Editing an antibody Fv against a RelE/StbE family toxin

The target is a bacterial RelE/StbE family addiction module toxin.

Target sequence: MNYRVLVADEAISDIFGLVQYIHTELCNPDAAEKLYHNLNREVKNMGDFPLKFADSGIKYRGYLIHKKVYEFYLIFYIINSEKQEVYVLRIIKDLMNWRKILNGTKVYYFSSYNQ

Starting Fv, numbered sequentially along each chain: VH: EVQLVESGGGLVQPGGSLRLSCAASGFPFRFAEMNWVRQAPGKGLEWVGEINNKFYDYTTHYAESVKGRFTISRDDSKNSLYLQMNSLKTEDTAVYYCARIPKLQVPLLGVKSESIPWGQGTTVTVSS VL: DIVMTQTPLSLSVTPGQPASISCKSSQSVQHSDDISLLNWVLQKPGQSPQRLIYEASNRYSGVPDRFSGSGSGTDFTLKISRVEAEDVGVYYCMQVYGLPTFGQGTKLEIK

Computed backbone of the complex, before any changes:
Amino acid sequence: MNYRVLVADEAISDIFGLVQYIHTELCNPDAAEKLYHNLNREVKNMGDFPLKFADSGIKYRGYLIHKKVYEFYLIFYIINSEKQEVYVLRIIKDLMNWRKILNGTKVYYFSSYNQ
Amino acid sequence: EVQLVESGGGLVQPGGSLRLSCAASGFPFRFAEMNWVRQAPGKGLEWVGEINNKFYDYTTHYAESVKGRFTISRDDSKNSLYLQMNSLKTEDTAVYYCARIPKLQVPLLGVKSESIPWGQGTTVTVSS
Amino acid sequence: DIVMTQTPLSLSVTPGQPASISCKSSQSVQHSDDISLLNWVLQKPGQSPQRLIYEASNRYSGVPDRFSGSGSGTDFTLKISRVEAEDVGVYYCMQVYGLPTFGQGTKLEIK
């Protein structure tokens, strides 16, 4: 079962922010490049069996927001089963105050995506 | 506050070239899909083209009327969008706007989306 | 390209009366059962365009509730329940299902 993956502009911003931190603050450009490619691949592959993680038990603002752990990161997404689509909302380093971050975003915007 | 400011318009002869710029502020420009829209004098709005963000490999698309003559580019470090116009025709005379045009919006429960403003536009006149 | 056809192209309305603008697309712009990728934009005289409605029926913040959008698939309608002088301008529908395209515009005037 392969759902189409839509990535919010906010989640893309999260990826670049995480990568920039490693590159600049930790002075590790090789690790930053590897993280960028790994996160991109992981996010684009979120369509593979997304219902496997449907029972997260996490609701936020009345939505059932799914949370997937990938290494030291949490990938937050919602599922439109009718259209077989996964909407990736945020990607947040574990141990950050992700409830505050999700609470601060009122609208998630999606750009054109590859067909 | 979101702002989009177009510049670089002017008078140019047919066959000439012109480069437009758009300075963006107040939103995360480097992650937005950006668009050019134009309006000929006394006419309606016409979409010119789009450029996506780095995650989507800066993929561009163009209206058939400008394909092969116009090139959209961006510099995310300067929050700037560009339109290179070559082989200009009198039909290209218009006010040019840059715009963020989302495809889909997912507001959380009970929230209305804030309008994303357009810029004031920059005027291009192609005339002998 | 998806062709957007607006009717009427010009509309003259007595203040306080309703107005209705039709927009039809050459192919479906339906993303899902509840989501049509159809926007409405207003350009007031001498101003830049401003957004009114996204996804056929959702008003942006600050848009008066006398504006309502409806429709799905290929047939869409913008209604103004009671036209006011400030509503004068040109109304465009715009689809974002494919490469963005606009309707021809509907000029609203007060008579």

All structures here are computer-generated, and all effects on binding are predicted from them rather than measured.

The first variant carries heavy-chain Pro28Asp in CDR-H1. The starting design has no reliable placement on the target, so the proline's contacts are unknown. The edit is predicted to be advantageous, and this variant becomes the reference, the best design so far and the basis for further edits. Asp28 hydrogen-bonds to target Ser13. Proline's side chain cannot make such a bond, which may help settle the loop against the target helix.

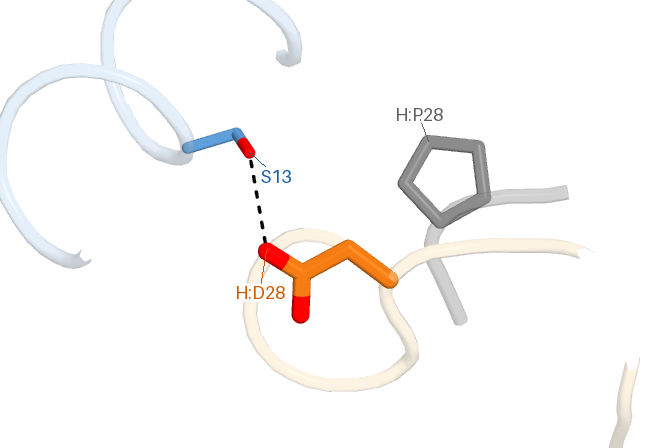
Heavy-chain Pro28Asp beside target Ser13, with the old side chain gray, the new one orange and the target blue. The close-ups each come from a single predicted structure, whose polar contacts are dashed; the text counts only contacts that most of the models share.

Heavy-chain Phe55Asp changes a CDR-H2 residue that nestles among target Val7, Ile12, Ile15, Asn40 and Lys44, with a backbone hydrogen bond to Lys44. The result is a large predicted loss, and Phe55 stays. The variant has no dependable modelled complex. A small, charged side chain probably cannot replace an aromatic ring in this largely nonpolar pocket.

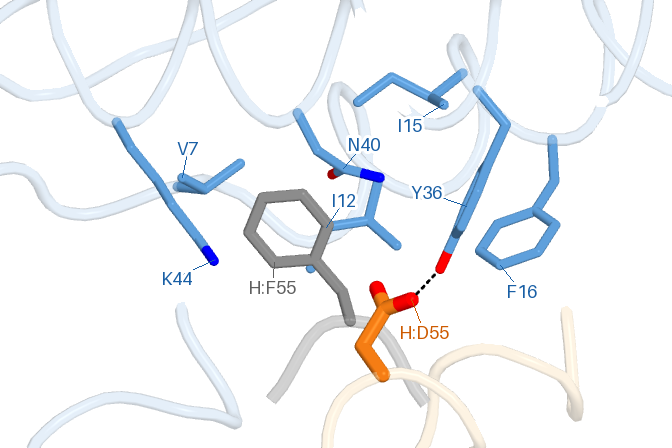
Heavy-chain Phe55Asp with target Val7, Ile12, Ile15, Asn40 and Lys44.

In CDR-H3, heavy-chain Leu108Glu replaces a leucine that rests on target Tyr60 and pairs its backbone with that of target Lys106. The edit is predicted to be tolerated, without benefit, so the reference keeps leucine. Glu108 preserves both contacts, adds a backbone hydrogen bond to Tyr60 and lies against Lys106. Elsewhere, heavy-chain Tyr56 and Val106 gain contacts with target Tyr113 and Arg61, respectively, while heavy-chain Glu114 loses its backbone hydrogen bond to target Tyr109. Backbone pairing may matter more here than side-chain identity.

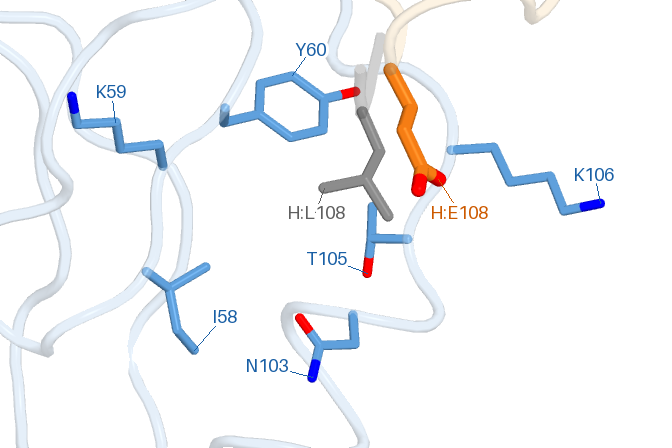
Heavy-chain Leu108Glu with target Tyr60 and Lys106.

Heavy-chain Asn53Asp puts a charge on a CDR-H2 residue that touches target Ile12. This is predicted to be very harmful and is dropped. The Fv can no longer be placed with confidence. Since the two side chains have nearly the same shape, the likely cause is a negative charge beside a nonpolar residue, or the loss of the amide's hydrogen-bond donor.

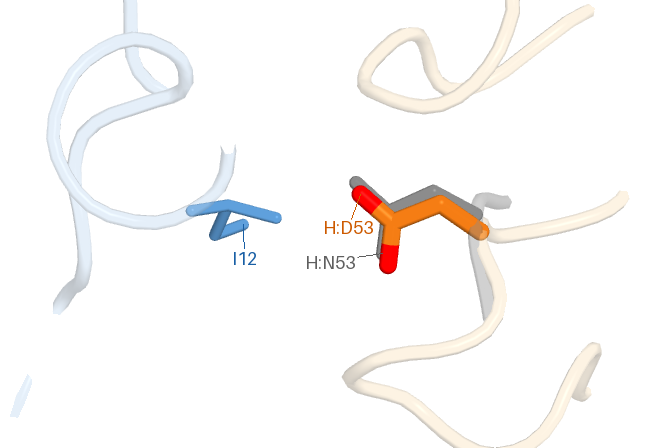
Heavy-chain Asn53Asp next to target Ile12.

Heavy-chain Tyr56Phe removes the hydroxyl from a CDR-H2 tyrosine that hydrogen-bonds to the backbone of target Val7 and leans on target Ser112. A large predicted loss follows, so tyrosine is retained. No convincing complex emerges, which suggests that the hydroxyl helps position the loop in a way the ring alone cannot.

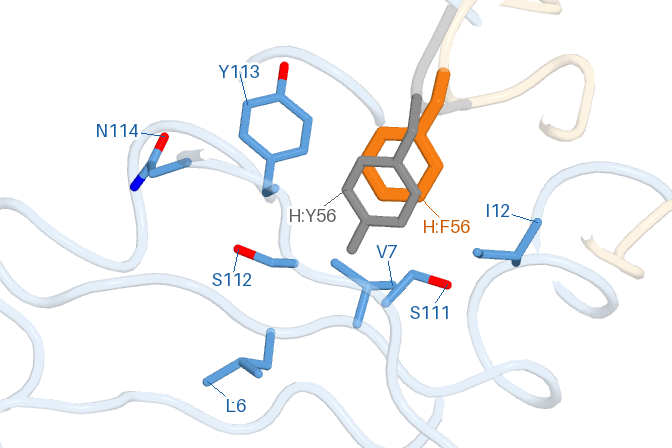
Heavy-chain Tyr56Phe with target Val7, Ser112 and Tyr113.

The next variant, heavy-chain Ser113Lys, lengthens a CDR-H3 residue lying against target Val107. It is predicted to be severely damaging, and the reference stands. With the binding mode uncertain, lysine's contacts cannot be read, but a long, charged chain may be hard to accommodate beside the valine.

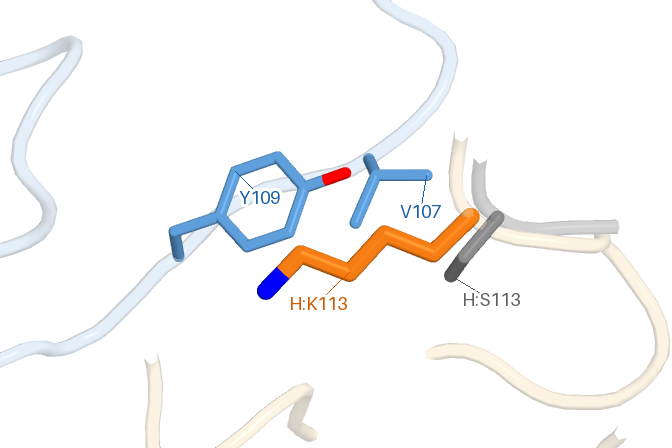
Heavy-chain Ser113Lys laid onto the reference's pose, with target Val107 and Tyr109.

Heavy-chain Val106Glu alters a CDR-H3 residue that contacts target Tyr60 and Phe110 and shares a backbone-to-backbone hydrogen bond with target Tyr108. The predicted loss is large, and the edit is set aside. The variant finds no trustworthy placement, plausibly because a carboxylate gives up water among these aromatic rings and gets too little in return.

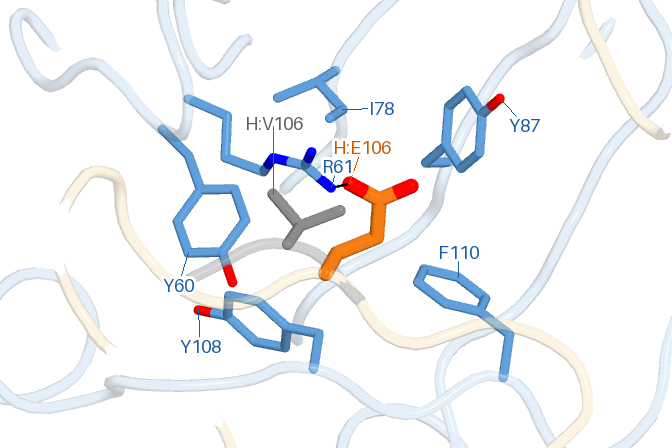
Heavy-chain Val106Glu with target Tyr60, Tyr108 and Phe110.

Light-chain Glu55Val, in CDR-L2, replaces a glutamate that forms a salt bridge with target Arg61. The edit is predicted to be strongly harmful, so glutamate remains. The modelled complex becomes unreliable. Valine cannot pair with the arginine's positive charge, and that pairing probably helps orient the Fv in this reference.

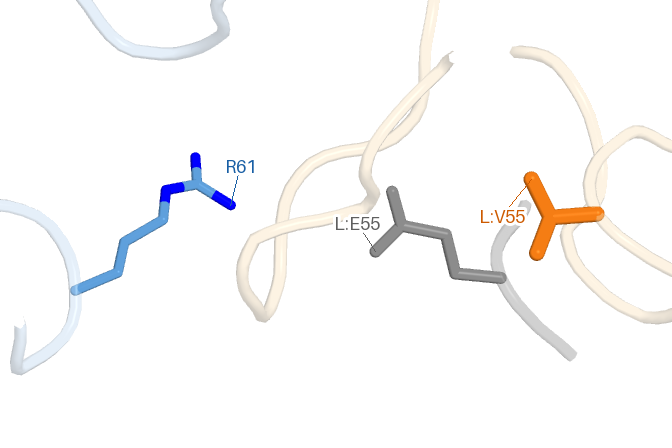
Light-chain Glu55Val beside target Arg61.

Heavy-chain Gln105Met edits a CDR-H3 residue that lies on target Tyr109 and makes a backbone hydrogen bond to target Arg61. This brings a large predicted loss and is not carried forward. There is no credible complex to inspect. Methionine could in principle keep both interactions, so the contacts do not explain the result.

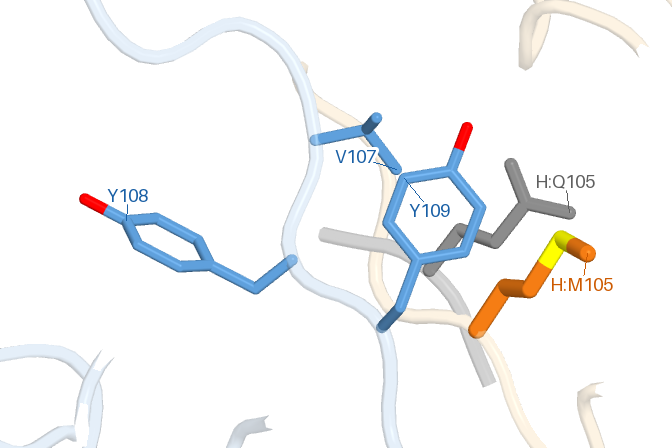
Heavy-chain Gln105Met with target Val107, Tyr108 and Tyr109.

Heavy-chain Val106Leu returns to the valine that touches target Tyr60 and Phe110 and pairs with the backbone of target Tyr108. The edit is predicted to be highly advantageous, and the variant becomes the reference. Leu106 keeps the Tyr108 pairing and the Phe110 contact, reaches target Arg61 and Tyr87, and trades packing against Tyr60 for a backbone hydrogen bond. Heavy-chain Asn53 and the backbone of heavy-chain Pro107 gain hydrogen bonds to target Ser112 and Arg61, respectively, while heavy-chain Val111 leaves target Lys106 and light-chain His31 loses its bond to target Tyr113. Leucine seems to fill the pocket better than valine, without glutamate's charge.

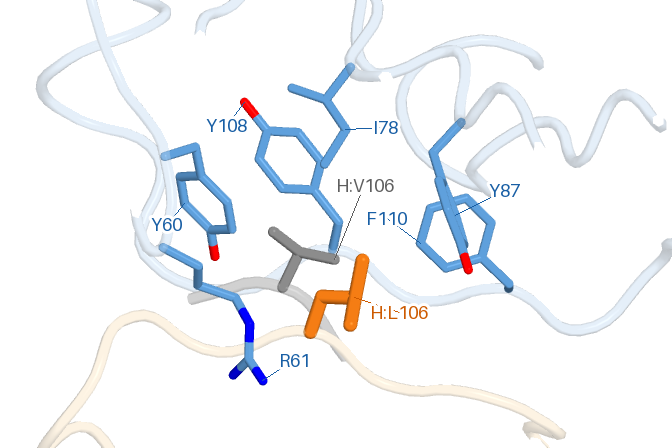
Heavy-chain Val106Leu with target Tyr60, Arg61, Tyr87, Tyr108 and Phe110.

Heavy-chain Leu106Tyr puts an aromatic ring where leucine meets target Arg61, Tyr87 and Phe110. It is predicted to be very damaging, and leucine stays. Yet tyrosine retains leucine's contacts, adds packing against target Tyr60 and Ile78, and hydrogen-bonds to Tyr87. These contacts do not account for the loss, though the ring may crowd a pocket better suited to a medium-sized aliphatic group.

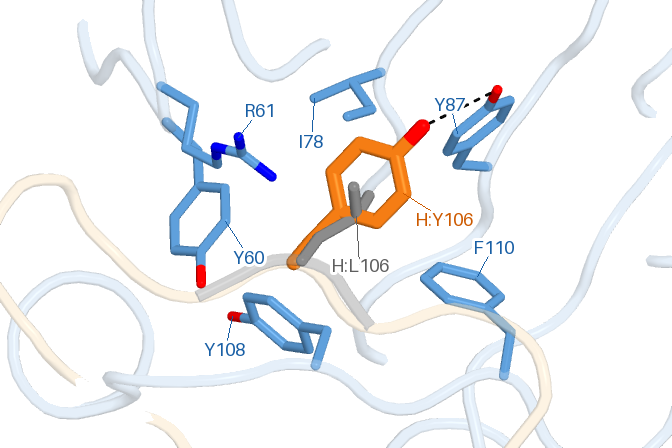
Heavy-chain Leu106Tyr with target Tyr60, Arg61, Ile78, Tyr87 and Phe110.

Heavy-chain Arg30Asn shortens a CDR-H1 residue that lies along target Phe16 and hydrogen-bonds to both its backbone and target Gln20. The outcome is a predicted loss, so arginine is kept. Asn30 still touches Phe16 but makes neither bond, probably for lack of reach. Heavy-chain Phe31 gains a contact with Phe16, and heavy-chain Glu114 loses its backbone bond to target Tyr109.

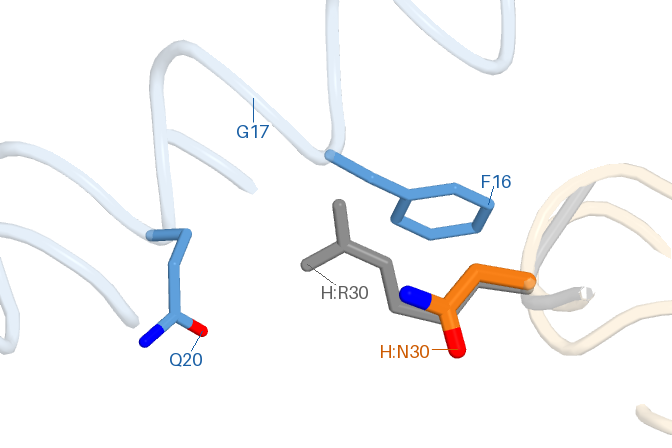
Heavy-chain Arg30Asn with target Phe16, Gly17 and Gln20.

Heavy-chain Phe31Ala removes a CDR-H1 ring that sits against target Asp9, Ile12 and Ser13. The edit is predicted to be helpful and joins the reference. Alanine still touches Ile12 and Ser13, and heavy-chain Asp28 now also packs against Ser13, although heavy-chain Asn53 loses its bond to target Ser112. The smaller side chain may let the loop sit more comfortably on the helix.

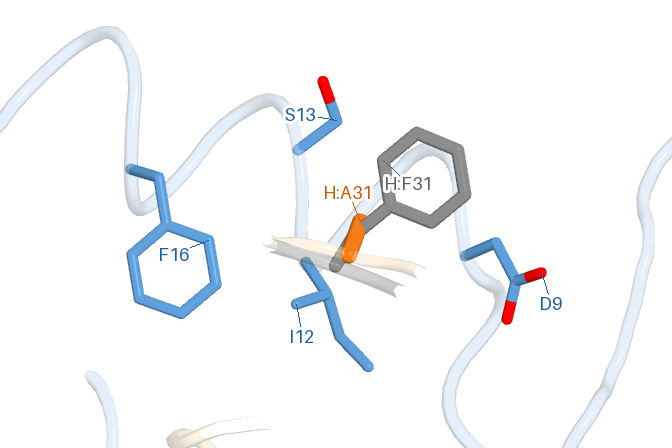
Heavy-chain Phe31Ala with target Asp9, Ile12, Ser13 and Phe16.

Heavy-chain Ser113Val changes a serine that, in the current reference, only grazes target Val107 and Tyr109. It is predicted to be harmless but no improvement, so serine remains. Valine rests against both residues and light-chain Leu37 gains a contact with target Tyr113, while heavy-chain Glu114 loses its backbone bond to Tyr109. These changes may cancel out, and a compact side chain appears to fit where lysine does not.

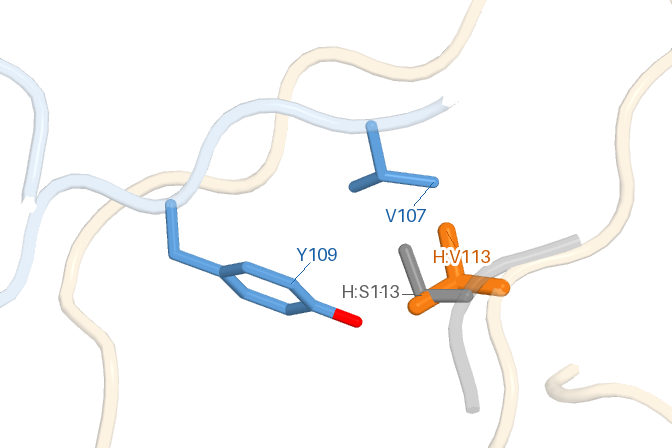
Heavy-chain Ser113Val with target Val107 and Tyr109.

The best design overall combines heavy-chain Pro28Asp, Phe31Ala and Val106Leu. It shows a large predicted gain over the start and has a confidently modelled interface.

Final Fv: VH: EVQLVESGGGLVQPGGSLRLSCAASGFDFRAAEMNWVRQAPGKGLEWVGEINNKFYDYTTHYAESVKGRFTISRDDSKNSLYLQMNSLKTEDTAVYYCARIPKLQLPLLGVKSESIPWGQGTTVTVSS VL: DIVMTQTPLSLSVTPGQPASISCKSSQSVQHSDDISLLNWVLQKPGQSPQRLIYEASNRYSGVPDRFSGSGSGTDFTLKISRVEAEDVGVYYCMQVYGLPTFGQGTKLEIK

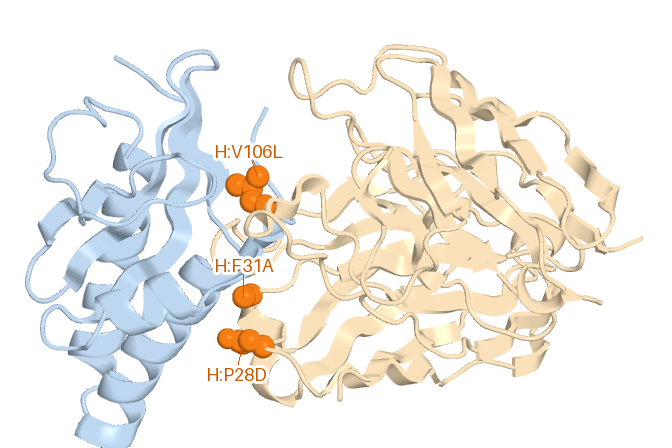
The final complex, with the target pale blue, the Fv pale orange and the side chains that differ from the start as orange spheres.

Against this target, the predictions favor a heavy-chain CDR-H3 that pairs its backbone with target Lys106, Tyr108 and Phe110. Within that loop, position 106 does best with a medium-sized aliphatic side chain, leucine, and position 105 prefers glutamine to methionine. Position 108 accepts leucine or glutamate, and position 113 accepts compact serine or valine.

Along the target helix bearing Ile12, Ser13 and Phe16, the predictions favor a heavy chain with a hydrogen-bond acceptor at 28, a long donor at 30 and a small residue at 31. Its CDR-H2 does best keeping a neutral amide at 53, a pocket-filling phenylalanine at 55 and the tyrosine hydroxyl at 56. Light-chain Glu55 is also worth keeping, although its salt bridge, like the hydrogen bond from heavy-chain Tyr56, is not seen in the final model. The predictions argue against negative charge at heavy-chain 53, 55 or 106, lysine at 113 and tyrosine at 106, even though that tyrosine makes more contacts.